Student: The target is an iron-sulfur cluster assembly protein from Chitinophaga: MEAGFNVALQFTPAAQAMVKELLSSIATAPYLRVGVKGGGCSGMGYMIGFDEKAADDIQLDIGGIPVIMKKAHTMYLAGMQIDYQQQEDSSGFVFSAPQ

The starting binder is a nanobody, numbered sequentially: QVQLVESGGGLVQAGGSLRLSCAASGRTFSTYSMGWFRQAPGKERESVAAIDGSGRLKHYADSVKGRFTISRDNSKNTVYLQMNSLKPEDTAVYYCAADRYNLPGGGDDYDYWGQGTQVTVSS

Modelled complex:
């Protein structure tokens, strides 16, 4: 963990399994990026996807997954849980705020 | 760096079907997540469906599950939205969007957007 950094980001077992499957099958970038996009607190959206590590990123290892995020995003991601949900033909990642 | 052009909109009676297409130009279509969004007059733009670069993961808004199907053909750089059992509430401008980092269900802030295609569902 980098000095001065403290992020309690969690992945459910389902999310970990799906990310690992995608990394093994979509090998164009080795890190899972988690972040935020958009304006203001009420208009902010979460971002998840594969990317290369940049100089302003921090890196975490969550269940064997190399995760990166911009240092500036850490305050918005702290304590978040990421789940993977599948229902019939619909599937995706879900961000849950800390309780 | 990515340009998106929607087509296939139009006027249709309730209960009918339409298929929207979104042609993408630019590099490496298969590495982009694609989404369909819609905006009705006086409402905020909302996510309708999303698909990852490989076509493996798909996500739908609750209001369209079971009626709409997203798909992609990476050999043609095209994403589709098959809309069945259309309702007047589906009337909106439909936008195609692309983003490198958005896996389905992650976020709605896409980097590239098309100009939109009007879908009007009459009763």
């Amino acid at each position: 963990m980098e000095a001065g950094f403290n992020v309690a980001l969690q992945f459910t077992p389902a999310a970990q399994a799906m990310v690992k499957e995608l990394l093994s099958s979509i090998a164009t970038a080795p890190y899972l990026r988690v972040g935020v996009k958009g304006g203001g607190c009420s208009g902010m959206g979460y971002m998840i996807g594969f990317d290369e590590k940049a100089a302003d990123d921090i890196q975490l290892d969550i269940g064997g997954i190399p995760v990166i995020m911009k240092k500036a995003h850490t305050m918005y991601l702290a304590g978040m849980q990421i789940d993977y949900q599948q229902q019939e033909d619909s599937s995706g990642f879900v961000f849950s705020a800390p309780q | 760096q990515v340009q998106l052009v929607e087509s296939g909109g139009g006027l249709v009676q309730a209960g009918g079907s339409l298929r929207l297409s979104c042609a993408a130009s630019g590099r490496t279509f298969s590495t982009y997540s694609m989404g369909w969004f819609r905006q009705a007059p006086g409402k905020e733009r909302e996510s309708v469906a999303a698909i990852d670069g490989s076509g493996r993961l798909k996500h739908y808004a609750d209001s369209v599950k079971g009626r709409f199907t997203i798909s992609r053909d990476n050999s043609k750089n095209t994403v589709y939205l098959q809309m069945n059992s259309l309702k007047p509430e589906d009337t909106a401008v439909y936008y195609c969007a692309a983003d490198r980092y958005n896996l389905p269900g992650g976020g709605d802030d896409y980097d590239y957007w098309g100009q939109g295609t009007q879908v009007t569902v009459s009763s």

All structures and binding outcomes here are predictions, with no measurements behind them.

In the binder's CDR3, G105 grazes target G92, F93 and V94. Is the G105L mutant a stronger binder than the start, or a weaker one?

Tutor: Weaker, by prediction, and it has no reliable pose. This version of the loop may lack room for leucine. The start remains the working design.

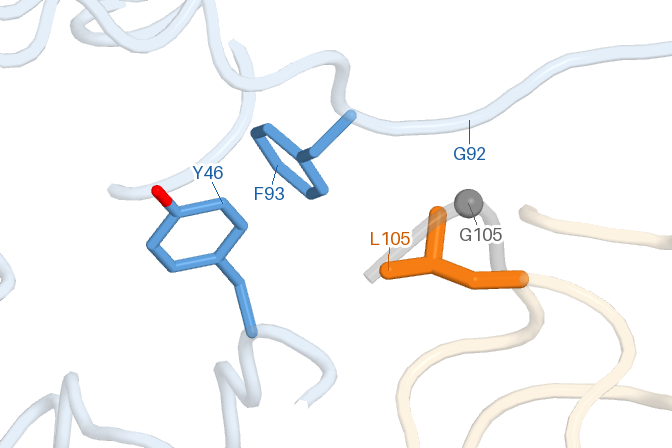
G105L near target Y46, G92 and F93, with the old side chain gray, the new one orange and target residues blue. The close-ups each come from a single predicted structure, whose polar contacts are dashed; the description keeps to bonds found in a majority of the models.

Student: Binder D109 rests against target K37 and makes a backbone hydrogen bond with it. How would you describe the impact of D109Q?

Tutor: Negligible, most likely. Glutamine preserves both interactions, suggesting the charge is dispensable. D109 stays.

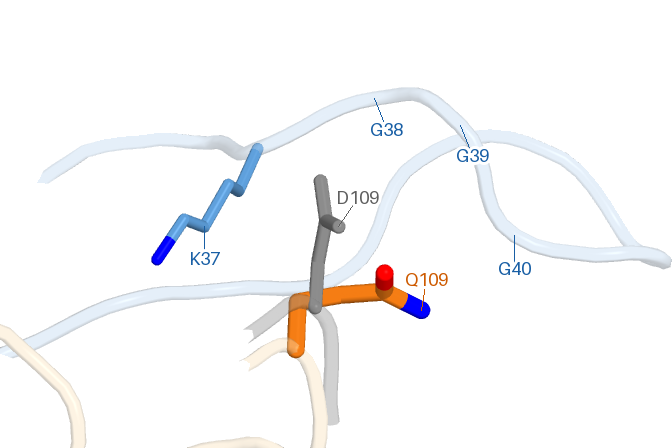
D109Q beside target K37 and G38–G40.

Student: Next, G53F with P104R. Binder G53, in CDR2, has no lasting contact; P104 pairs backbones with target F93. Claim: this mutant binds better. Agree?

Tutor: Agreed, as predicted, and both substitutions enter the working design. F53 lies against target L22, I26 and F50, plausibly covering a hydrophobic patch. R104 meets Y46 and F95 and hydrogen-bonds to Y46's backbone. Binder N102 and L103 gain backbone bonds to target I48 and F93 respectively, while Y101 loses its bond to G49. This mutant alone cannot apportion the credit.

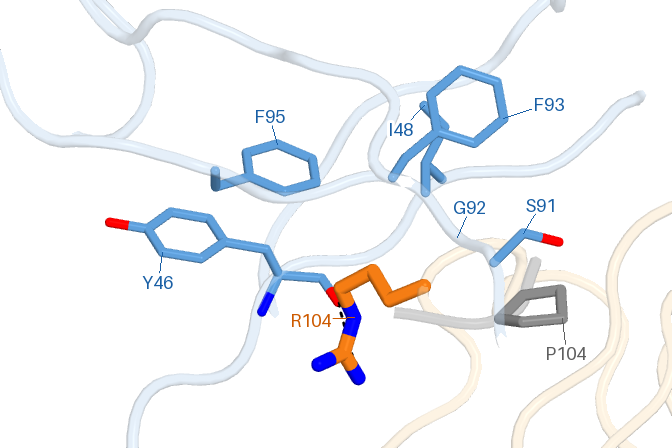
P104R among target Y46, I48, S91, G92, F93 and F95.

Student: Binder Y110 makes no consistent target contact. Is Y110W deleterious?

Tutor: No, it is predicted to help, and it is kept. Tryptophan only brushes target K37, but binder R100 now meets target D51, so the benefit may come indirectly through CDR3's shape.

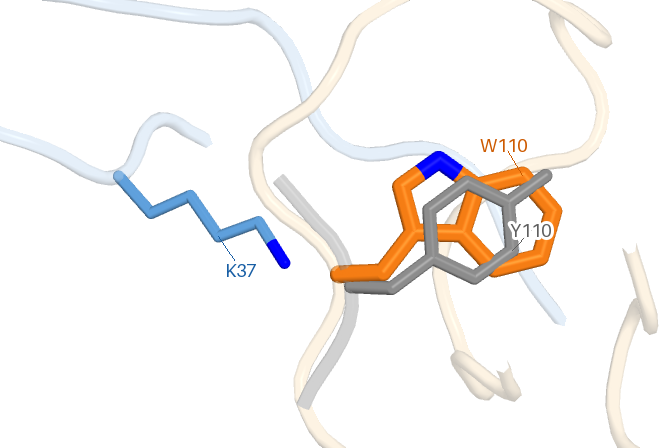
Y110W near target K37.

Student: Binder L57, in CDR2, nestles among target M18, L22, Y84 and F93. Does L57T make a stronger binder or a weaker one?

Tutor: A much weaker one, computationally. Threonine hydrogen-bonds to Y84 and touches S91, but probably leaves the hydrophobic pocket underfilled. L57 stays.

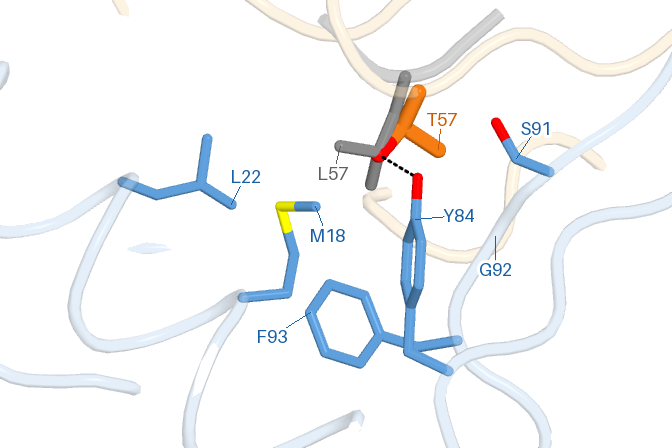
L57T among target M18, L22, Y84, S91, G92 and F93.

Student: Binder S54 skims target L22 and S25, and D109 still holds K37. What is the impact of S54N with D109E?

Tutor: Negative, most likely, so neither is kept. N54 gains a hydrogen bond to S25; E109 touches K37 and G38 but loses the backbone bond. That loss may matter, though the substitutions aren't separated.

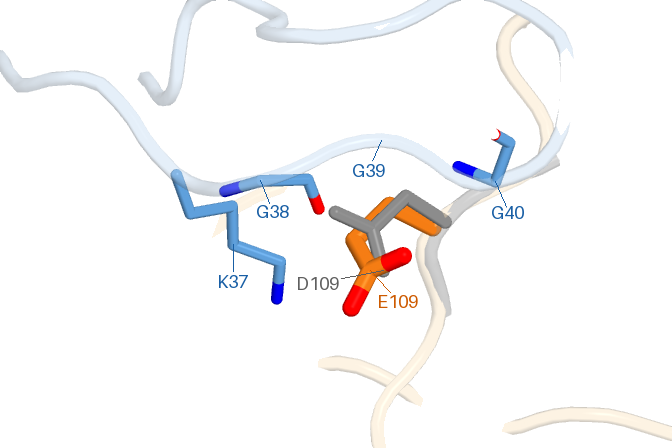
D109E beside target K37 and G38–G40.

Student: Binder R56, in CDR2, forms a salt bridge with target E21. Claim: R56I improves on the working design.

Tutor: Disagree; its modelled binding is worse. Isoleucine contacts M18, E21 and L22, but that apparently cannot replace the charge pair. Binder R100 also leaves target D51. R56 remains.

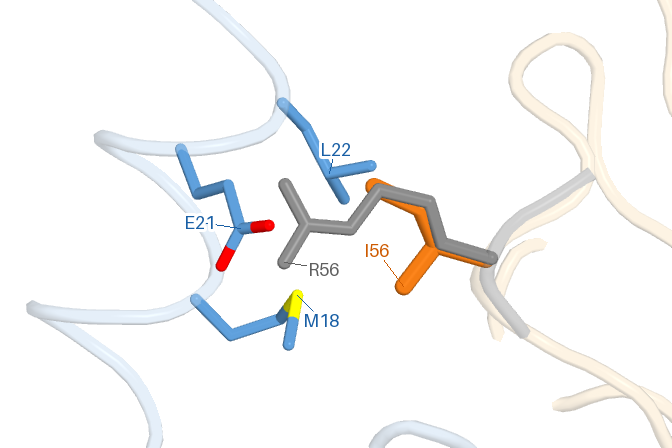
R56I against target M18, E21 and L22.

Student: Binder R104 bonds to target Y46's backbone and lies against Y46, I48 and F95. Is the reversion R104P deleterious?

Tutor: Yes, by prediction. Proline recovers its backbone bond with F93, but binder N102 and L103 lose theirs to I48 and F93, and binder D111 loses its salt bridge to K37. Arginine thus appears to contribute in its own right, perhaps by positioning the loop, and stays.

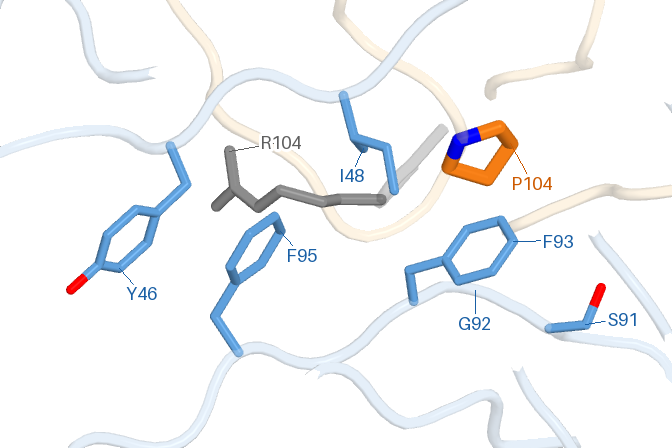
R104P among target Y46, I48, S91, G92, F93 and F95.

Student: Binder F53 covers target L22, I26 and F50. Is F53Y stronger or weaker?

Tutor: Predicted weaker, so F53 stays. Tyrosine retains those contacts and adds hydrogen bonds to S25 and L22's backbone. Perhaps these don't repay stripping water from its hydroxyl.

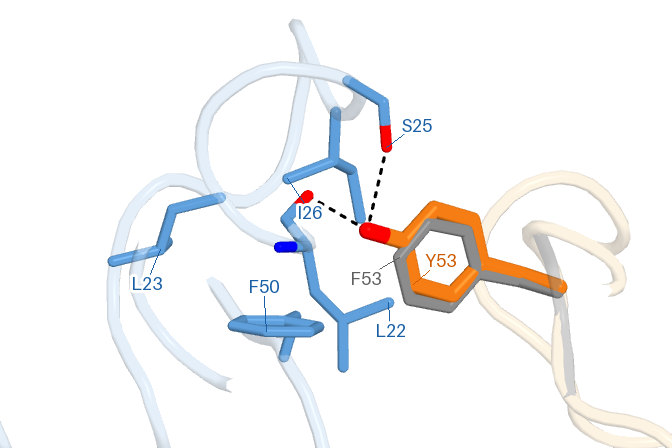
F53Y beside target L22, L23, S25, I26 and F50.

Student: In the current working design, binder G105 has no persistent target contact. What is the impact of G105L here?

Tutor: Positive, most likely, and it is carried forward. Leucine just grazes target S91, which hardly explains the gain. The same substitution hurt the starting design, so the intervening changes, perhaps neighbouring P104R, may have altered what the loop accommodates.

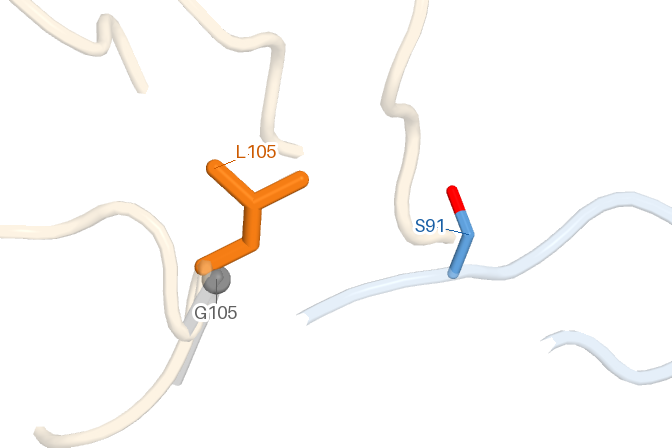
G105L near target S91.

Student: Binder L103 pairs backbones with target I48 and F93, and sits among I48, G49, F50 and F93. Claim: L103D binds better.

Tutor: Disagree; predicted binding is far worse, with no trustworthy pose. This largely nonpolar site probably needs leucine's fit and offers a charge little compensation. L103 stays.

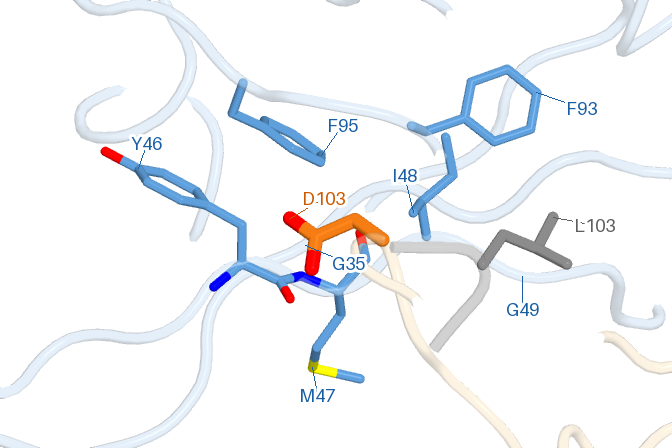
L103D overlaid on the earlier design's pose, with target G35, Y46–G49, F93 and F95.

Student: Binder Y101 contacts target R33, M47 and D51, hydrogen-bonding to D51 and I48's backbone; L105 brushes S91. Is Y101D with L105F deleterious?

Tutor: Yes, severely in the prediction, and both are dropped. D101 barely reaches I48, F105 still only brushes S91, and binder T31, R56 and L57 lose contacts too. Replacing a ring with a negative charge near target D51 is a plausible cause, but L105F may share the blame.

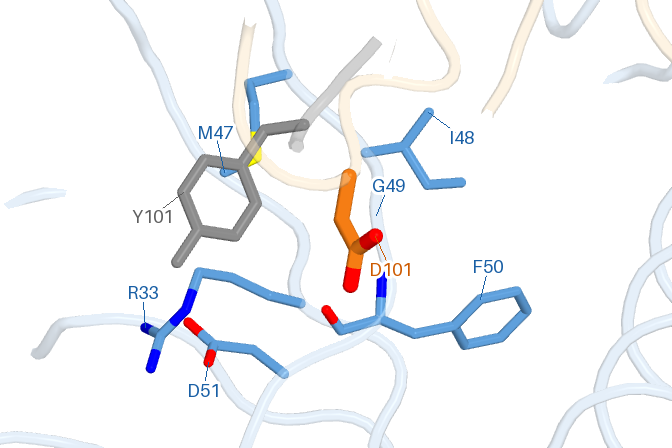
Y101D near target R33 and M47–D51.

Student: Binder H59 lightly touches target D89, S90 and S91, while R104 holds Y46 and F95. Is H59T with R104N stronger or weaker?

Tutor: Far weaker, as modelled; neither is kept. T59 skims D89 and S90, and N104 meets F93 instead of arginine's partners. Binder L103 loses its backbone bond to F93, and L57 loses target L22. The larger contact changes suggest position 104, without isolating it.

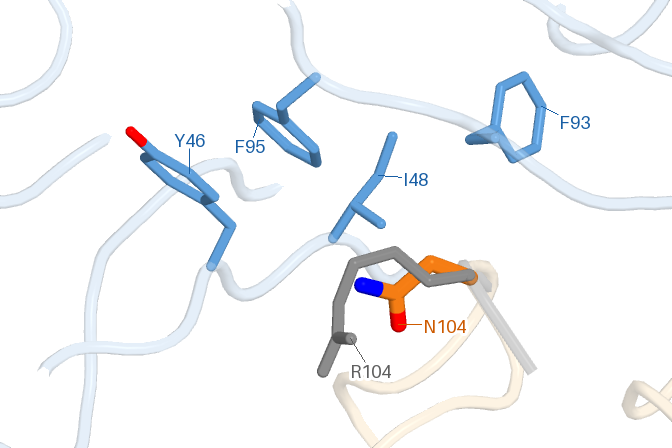
R104N among target Y46, I48, F93 and F95.

Student: And the impact of R104N alone, replacing the arginine that meets target Y46 and F95?

Tutor: Strongly negative, most likely. Asparagine touches I48 and F93, and the same L57 and L103 losses recur, so H59T isn't needed for the drop. Like proline, asparagine seems too short to reach Y46 and F95. R104 stays.

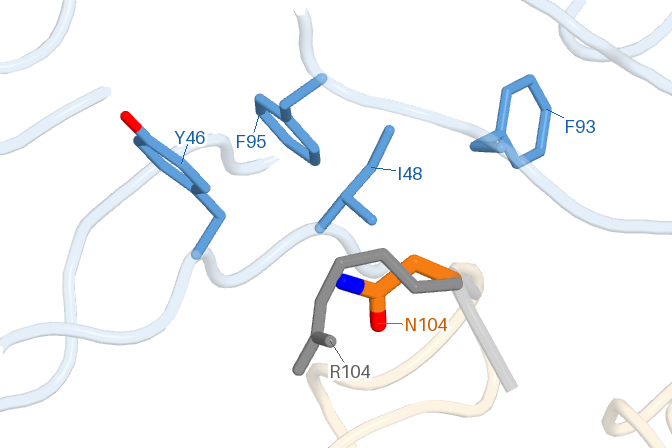
R104N alone, with target Y46, I48, F93 and F95.

Student: Binder D99 forms a salt bridge with target K37, and L103 sits between I48 and F93. Claim: D99L with L103I binds better.

Tutor: Disagree; it is computed to be far worse, with no dependable pose, and both are discarded. Leucine cannot pair with K37's charge, and isoleucine's branching near the backbone may spoil the fit at 103. Either could be responsible.

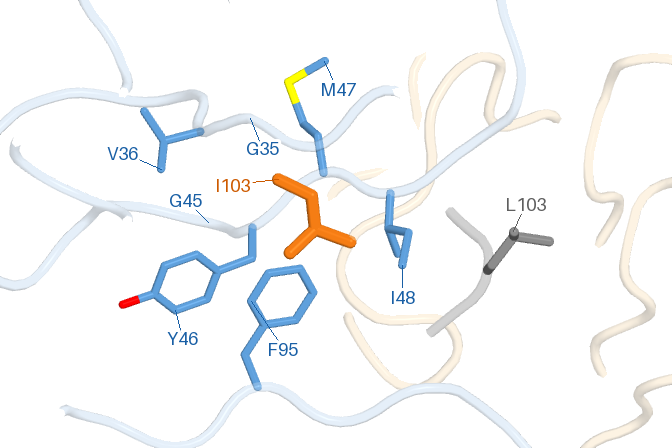
L103I overlaid on the earlier design's pose, with target G35, V36, G45–I48 and F95.

Student: Binder R56 lies along target E21 and L22, bonding to E21's side chain and backbone. Is R56S deleterious?

Tutor: Yes, the prediction is weaker binding. Serine only skims L22 and S91. As with isoleucine, the missing salt bridge is the likely cost, and R56 stays.

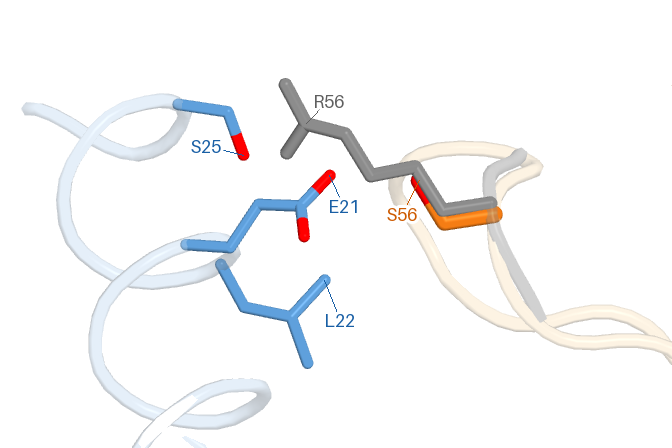
R56S near target E21, L22 and S25.

Student: Which design is best overall?

Tutor: The one carrying G53F, P104R, G105L and Y110W, predicted to bind far better than the start, with a confidently modelled interface: QVQLVESGGGLVQAGGSLRLSCAASGRTFSTYSMGWFRQAPGKERESVAAIDFSGRLKHYADSVKGRFTISRDNSKNTVYLQMNSLKPEDTAVYYCAADRYNLRLGGDDWDYWGQGTQVTVSS

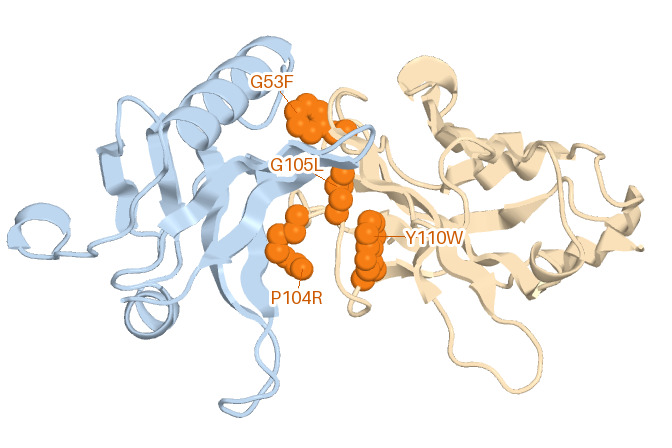
The final complex, with the target pale blue, the binder pale orange and side chains that differ from the start as orange spheres.

Student: What does this target want from a binder?

Tutor: In CDR2, the predictions favor phenylalanine at 53 against target L22, I26 and F50, leucine at 57 among M18, L22, Y84 and F93, and arginine at 56 for E21.

In CDR3, they favor backbone pairing with target I48 and F93, and a long arginine at 104 reaching Y46 and F95. Binder L103, Y101 and the K37-facing D99 also look worth preserving, though the last two change only alongside other substitutions. Position 109 tolerates glutamine. W110 and L105 help with little direct contact, L105 only in the remodelled design.

The predictions argue against shortening 56 or 104, burying a charge at 103, and putting polar groups at 53 or 57, where even new hydrogen bonds accompany weaker modelled binding.